# Editing a minibinder against a cyanobacterial ATPase

The target is an ATPase from Cyanophyceae, possibly just one domain of it.

Target sequence: MDVNEVLQFVDRLVFEQTGKHLDDVQKAIVEGTWQRQTYDNIAHECHVNKNYASDVGAELWQLLSQALGEDIKKTNFRSTLERVYIESSCLSRLSKLF

Starting binder sequence: NYLEEELEEMSLADRIKIGKAIAKILRKAPESPDPETIEKVLRQLRIVLAEAKRGKTISKETFKILEKLIEKMPEKLKKLLN

This is the structural model for those sequences.
């Protein structure tokens, strides 16, 4: 999956959970984390404080952890989403047999 | 495919929860699973449905969609084998 697919996938999960779409800082954190960037680099590119970016990221990981029922952090975000994306397609793959 | 249209209405979080239950079974059969594999998937989906009934782990809307899927799959599988 590419970064645009990741953004759409995460945005859908957040919207289902909260009724709100990702804001610009949250999008930057999703994109930067997918590309293995540090909070320093993400914060610099968004023109925000590093600690603010880290706090927003922590809240985002908690939200995704609640939505998916497993522990999600910056360090495991990419591998978790790659697996979960495949899992999300299993019912659709099964239905195509009919 | 009418089942695909109903699955698109399912919440993404619930699709993932259900997909987790069957992903290991489907991992080895990517496009044309054999009938034994499909029967294992159906058994797992029935377990998920029964647990959801007791524990409210999925939405009411997801429960109804999954119920329809489980009902239609055995009939179509039987036709493929005959």
């Amino acid at each position: 999956m590419d970064v645009n697919e990741v953004l759409q996938f995460v945005d859908r999960l957040v919207f289902e959970q909260t009724g709100k779409h990702l804001d610009d800082v949250q999008k930057a954190i999703v994109e930067g984390t997918w590309q293995r960037q540090t909070y320093d680099n993400i914060a610099h590119e968004c023109h925000v404080n590093k600690n603010y970016a880290s706090d927003v990221g922590a809240e985002l990981w908690q939200l995704l952890s609640q939505a998916l029922g497993e522990d999600i952090k910056k360090t495991n975000f990419r591998s978790t989403l790659e697996r979960v994306y495949i899992e999300s397609s299993c019912l659709s793959r099964l239905s195509k047999l009919f | 495919n009418y089942l695909e249209e109903e699955l698109e209405e399912m919440s993404l979080a619930d699709r993932i929860k259900i997909g987790k239950a069957i992903a290991k079974i489907l991992r080895k059969a990517p496009e044309s699973p054999d009938p034994e594999t499909i029967e294992k998937v159906l058994r797992q989906l029935r377990i998920v449905l029964a647990e959801a009934k007791r524990g409210k782990t999925i939405s009411k809307e997801t429960f109804k969609i999954l119920e329809k899927l489980i009902e239609k799959m055995p009939e179509k599988l039987k036709k493929l084998l005959n």

Every structure and every effect on binding described here is a computational prediction, not a measurement.

## The binder's first two helices

True or false: the I22->L variant is predicted to bind less tightly than the starting design?

True, it is predicted to bind less tightly, so the edit is dropped. In binder helix 2, I22 rests against target C90, whereas leucine meets target L91 instead. The two side chains are equally large and hydrophobic, which suggests that shape matters here, though contacts also shift elsewhere.

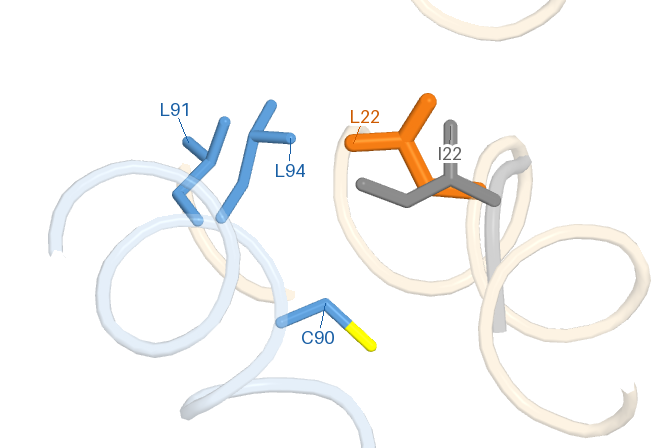
I22->L beside target C90, L91 and L94, with the old side chain gray, the new one orange and target residues blue. Dashes in these pictures mark polar contacts in a single prediction; only those that persist from model to model count as bonds in the text.

Does pairing L7->V with A13->I raise, lower or preserve predicted binding?

It raises it, and this variant becomes the running best. In helix 1, valine keeps the leucine's contact with target L91 and adds target S92 and S95. In helix 2, isoleucine keeps the backbone hydrogen bond to target E16 and extends over that residue and target A67, which alanine is too short to cover. Binder E8 and S11 also gain hydrogen bonds to target S92 and E16, respectively. A closer fit is a plausible cause, but neither edit can be credited alone.

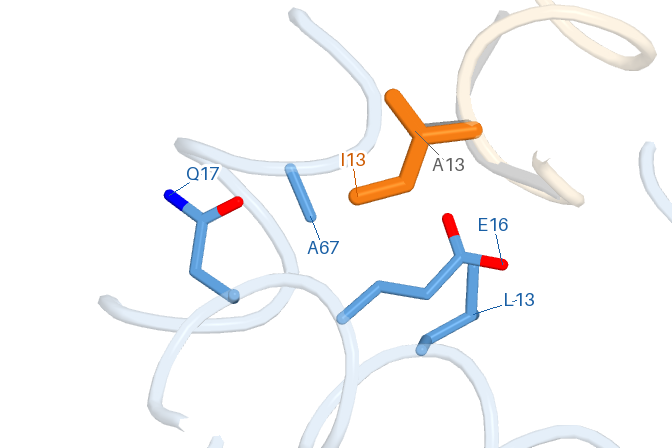
A13->I with target L13, E16, Q17 and A67.

## Around the target's C-terminal end

True or false: M73->N makes this a weaker binder in the predictions?

True, it is predicted to become weaker, and methionine stays. From helix 4, M73 reaches both L94 and F98 of the target, while asparagine reaches only F98. A short polar side chain is probably a poor partner for this hydrophobic patch.

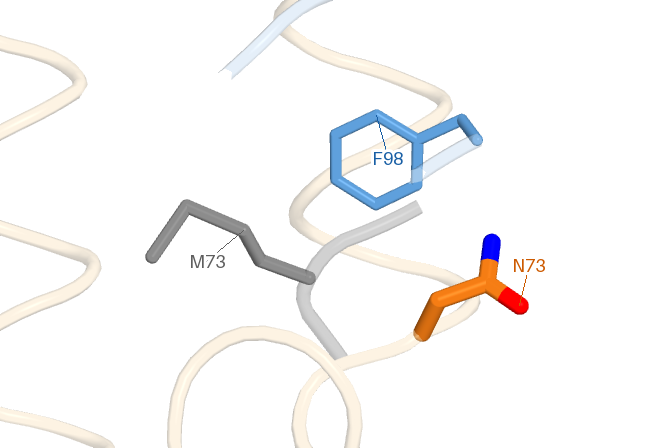
M73->N near target F98, with the old binder laid onto the new pose.

With E4->R, does predicted binding to the target drop?

No, it holds steady, and the running best is unchanged. Either side chain in helix 1 lies against target K96, although arginine brings a like charge close to it. Charge seems to count for little here, perhaps because long, flexible side chains can keep their tips apart.

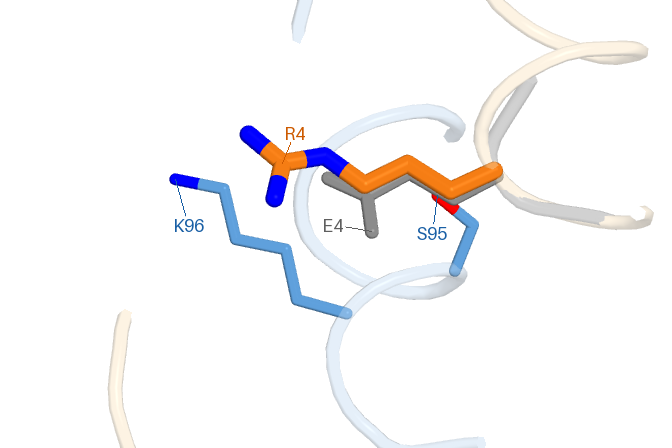
E4->R beside target S95 and K96.

True or false: a variant with M10->E and K76->W is expected to bind less tightly than the running best?

True, and the predicted loss is large, so both edits are discarded. Binder M10, in the loop after helix 1, covers target L91 and makes a backbone hydrogen bond to target R12. Glutamate gives up both and only grazes R12, while binder V7 loses target L91 and S92. In helix 4, tryptophan forfeits the lysine's hydrogen bond to the backbone of target L97 but spreads across target L94, L97 and F98. A charge in place of methionine may unsettle the hydrophobic contact, though the bulky tryptophan could also be responsible.

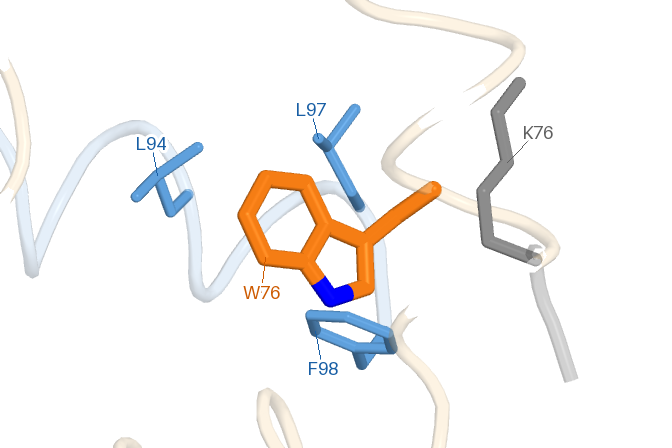
K76->W among target L94, L97 and F98, with the old binder laid onto the new pose.

## Helices 3 and 4 of the binder

Does P74->N raise, lower or preserve modelled binding?

It raises it, and the edit joins L7->V and A13->I in the running best. Neither residue at this helix 4 position makes lasting contact with the target. Elsewhere, binder I38 gains target F98 and binder L66 gains target L91, while binder K76 loses its hydrogen bond. Proline constrains a helix backbone, so replacing it may let the neighboring side chains settle differently.

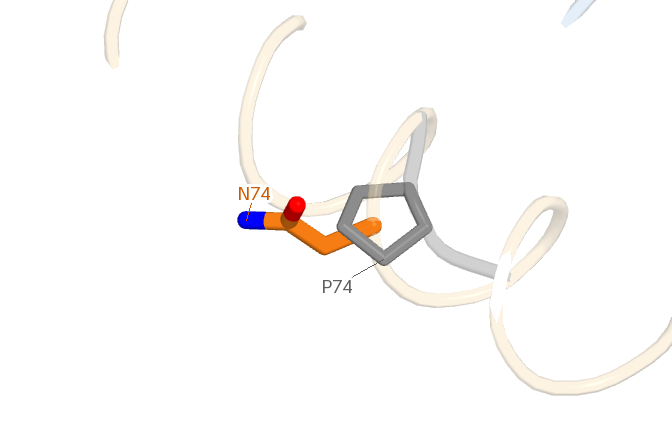
P74->N, with no target residue close enough to be drawn.

True or false: L49->A together with K64->S weakens the binder's predicted hold?

False; predicted binding barely shifts, and neither edit is kept. These positions, in helices 3 and 4 respectively, have no consistent contact with the target before or after. Some hydrophobic contacts lapse elsewhere, including binder L66 with target L91 and binder L69 with target F98, at no evident cost.

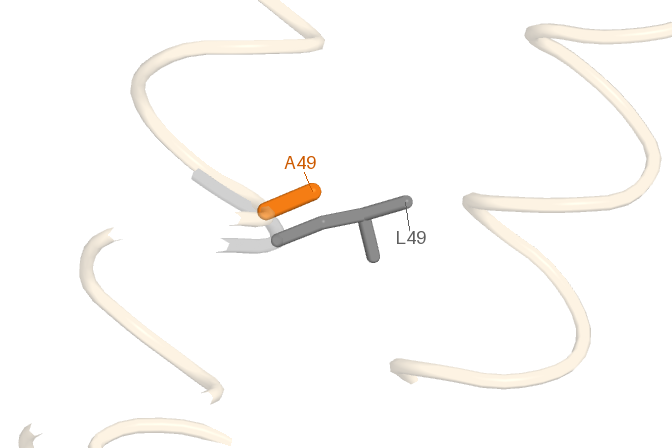
L49->A, with no target residue near enough to show.

## Helix 2 and the surrounding surface

If the binder carries K20->R, does computed binding drop?

No, it stays level, so lysine remains. Both side chains in helix 2 hydrogen bond to the backbone of target L68, form a salt bridge with target E70 and lie against target E87. Arginine adds a salt bridge to E87 but also approaches the positive target R83, and these effects may cancel.

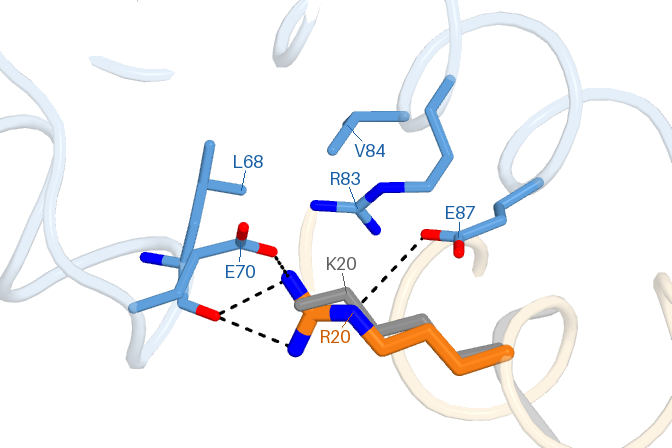
K20->R among target L68, E70, R83, V84 and E87.

True or false: the E31->P variant is modelled to bind less tightly than the running best?

False; modelled binding is roughly equal, and the edit is not adopted. In the loop after helix 2, E31 only brushes target L97, and proline has no persistent contact. There seems to be little here to lose.

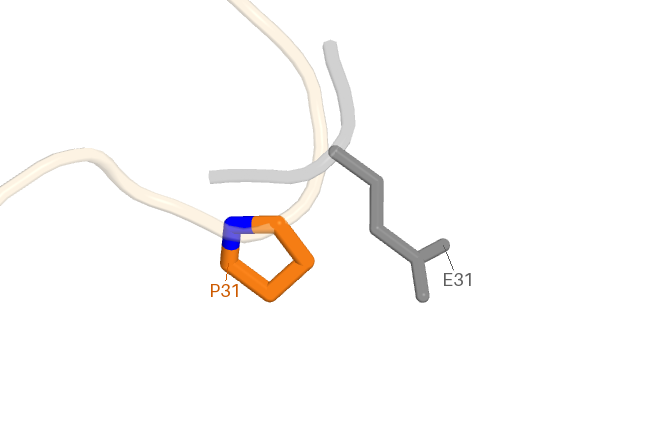
E31->P, with no target residue within drawing range.

Is E51->K expected to raise, lower or preserve binding?

It is expected to preserve it, leaving the running best as it is. Neither side chain at this helix 3 position engages the target, which probably explains why reversing the charge makes no clear difference.

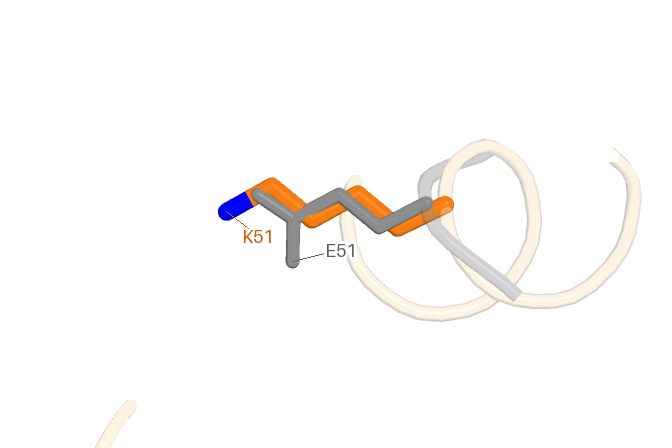
E51->K, with no target residue close enough to appear.

True or false: combining V7->I and L12->D gives a weaker predicted binder?

False; predicted binding hardly moves, and the pair is set aside. Isoleucine keeps target L91 and S92 but loses target S95. In helix 2, binder L12 nestles against target F9, R12 and L13. Aspartate trades that packing for a salt bridge with target R12 and keeps the backbone hydrogen bond to target E16, despite their like charges. The salt bridge may offset the lost packing, though the edits are not tested separately.

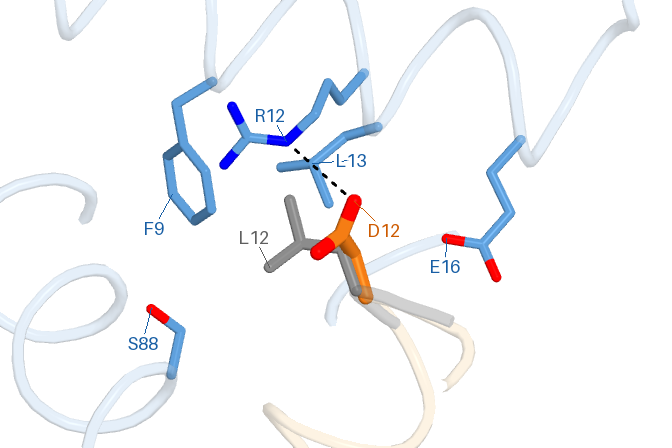
L12->D with target F9, R12, L13, E16 and S88.

Does modelled binding drop in the L26->T variant?

No, it holds steady, and leucine is retained. From helix 2, L26 touches target C90 and L94, which the smaller threonine does not. The backbone hydrogen bond to target R93 survives, and binder I22 gains target L91, possibly making up the difference.

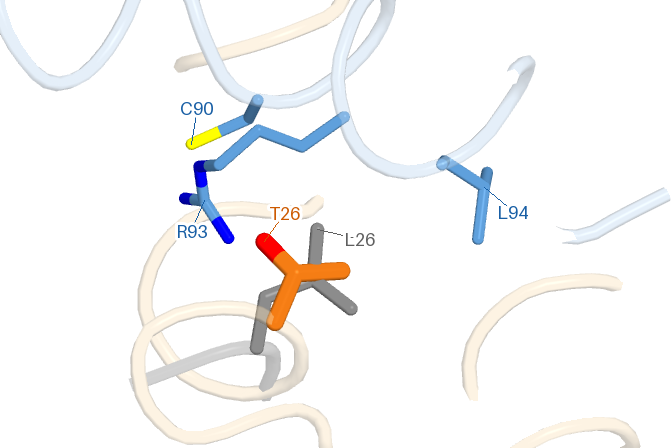
L26->T beside target C90, R93 and L94.

True or false: the I16->V variant is predicted to bind less tightly than the running best?

False; the two are predicted to bind about equally, and isoleucine stays. Binder I16, in helix 2, sits among target F9, L68, V84 and S88. Valine keeps only L68 and V84, so a smaller branched hydrophobic side chain appears sufficient.

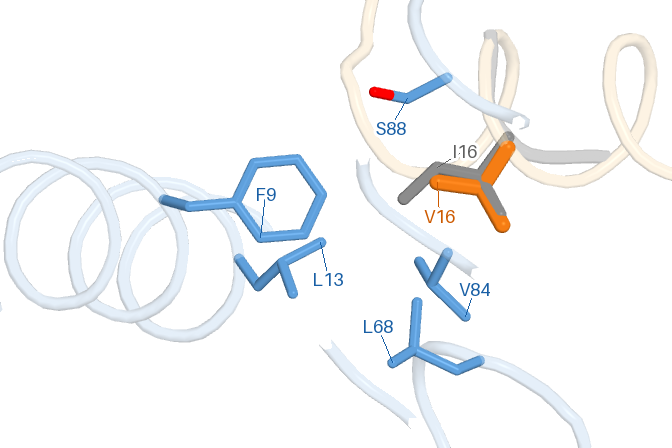
I16->V among target F9, L13, L68, V84 and S88.

## The binder's loops and the target's last helix

Do M10->Y and I38->V together raise, lower or preserve computed binding?

They lower it, and both are discarded. Tyrosine keeps the methionine's contact with target L91 and its backbone hydrogen bond to target R12. In helix 3, valine still meets target F98, as isoleucine does. Binder L66 loses target L91 and binder L69 loses target F98, but the same losses accompany K20->R without a penalty. The contacts therefore do not explain the decline.

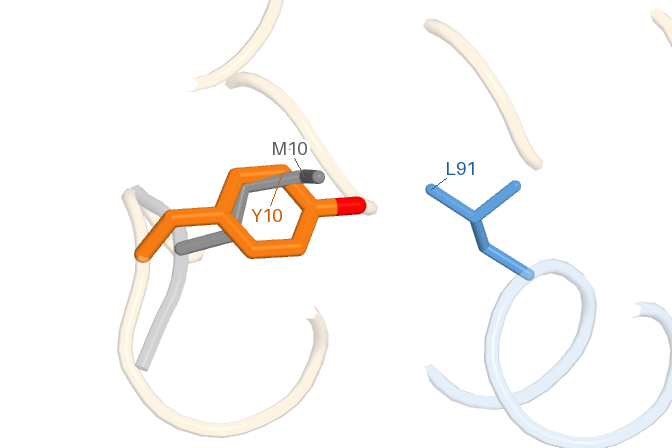
M10->Y next to target L91.

True or false: E31->M weakens the binder in the predictions?

False; predicted binding is much the same, and the edit is not carried forward. Methionine, like glutamate, only skims target L97. Together with the proline variant, this suggests that the loop position contributes little.

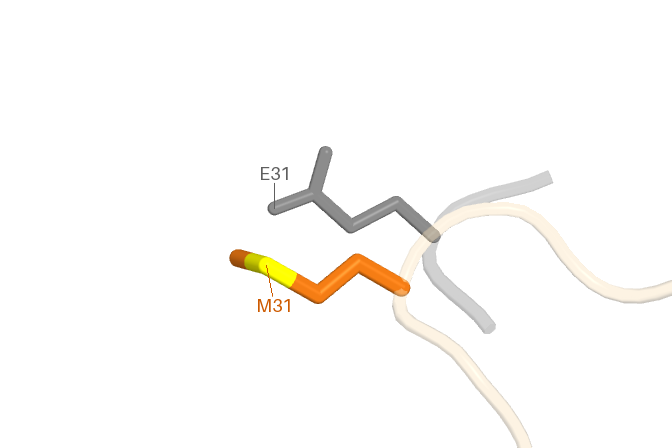
E31->M, with no target residue near enough to be drawn.

With both K20->V and L69->M, does expected binding drop?

No, it holds steady, and the running best stands. Valine loses the lysine's hydrogen bond to target L68 and salt bridge with target E70, and hardly reaches target E87. In helix 4, methionine keeps the leucine's contacts with target L91 and L94 while exchanging target F98 for S95. Either the polar contacts of binder K20 are dispensable or the methionine compensates.

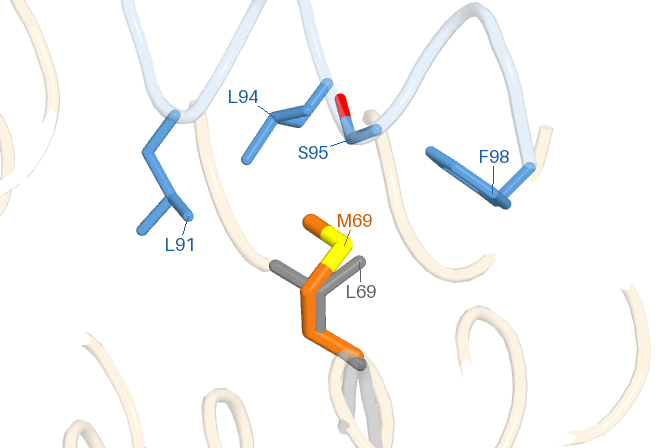
L69->M among target L91, L94, S95 and F98.

True or false: a variant with I18->V and K20->R is computed to bind less tightly than the running best?

False; computed binding is roughly equal, and neither edit is kept. In helix 2, valine touches target L91 just as isoleucine does. Arginine again adds a salt bridge to target E87 while nearing target R83. Since K20->R alone makes no clear difference, the smaller side chain at binder position 18 also seems tolerated.

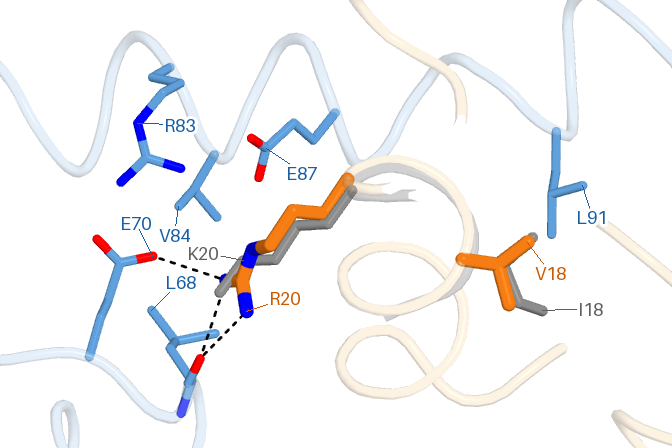
K20->R and I18->V with target L68, E70, R83, V84, E87 and L91.

## What the target wants from a binder

The overall best design carries L7->V, A13->I and P74->N. It is predicted to bind far better than the starting design, with a confidently modelled interface.

Its sequence: NYLEEEVEEMSLIDRIKIGKAIAKILRKAPESPDPETIEKVLRQLRIVLAEAKRGKTISKETFKILEKLIEKMNEKLKKLLN

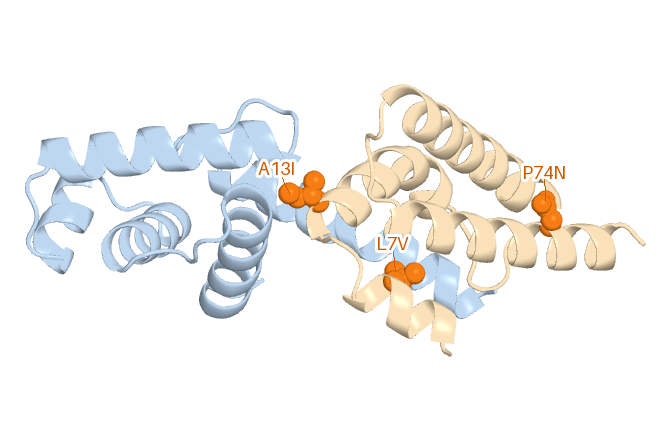
The whole final complex, with the target pale blue, the binder pale orange and side chains that differ from the start as orange spheres.

The predictions favor hydrophobic cover along the target's C90, L91, L94 and F98. Binder V7, M10, I18, L66 and L69 gather around L91, binder I22 meets C90, and binder M73 lies against F98. Isoleucine is preferred to leucine at binder position 22, and methionine to asparagine at 73. Asparagine is favored over proline at 74, apparently through an indirect effect.

At a second patch, binder L12, I13 and I16 cover target F9, L13, A67, L68 and V84, with backbone hydrogen bonds to target E16. Branched hydrophobic side chains suit this region, and isoleucine at 13 is favored in combination with valine at 7. Valine at 16 is tolerated, as is aspartate at 12 when tested with V7->I.

The charge changes at binder positions 4, 20, 31 and 51 bring no predicted gain, nor does an extra salt bridge from position 20. Besides I22->L and M73->N, the predictions argue against M10->E with K76->W and M10->Y with I38->V. Keeping binder M10 is the cautious choice, although its role is never isolated.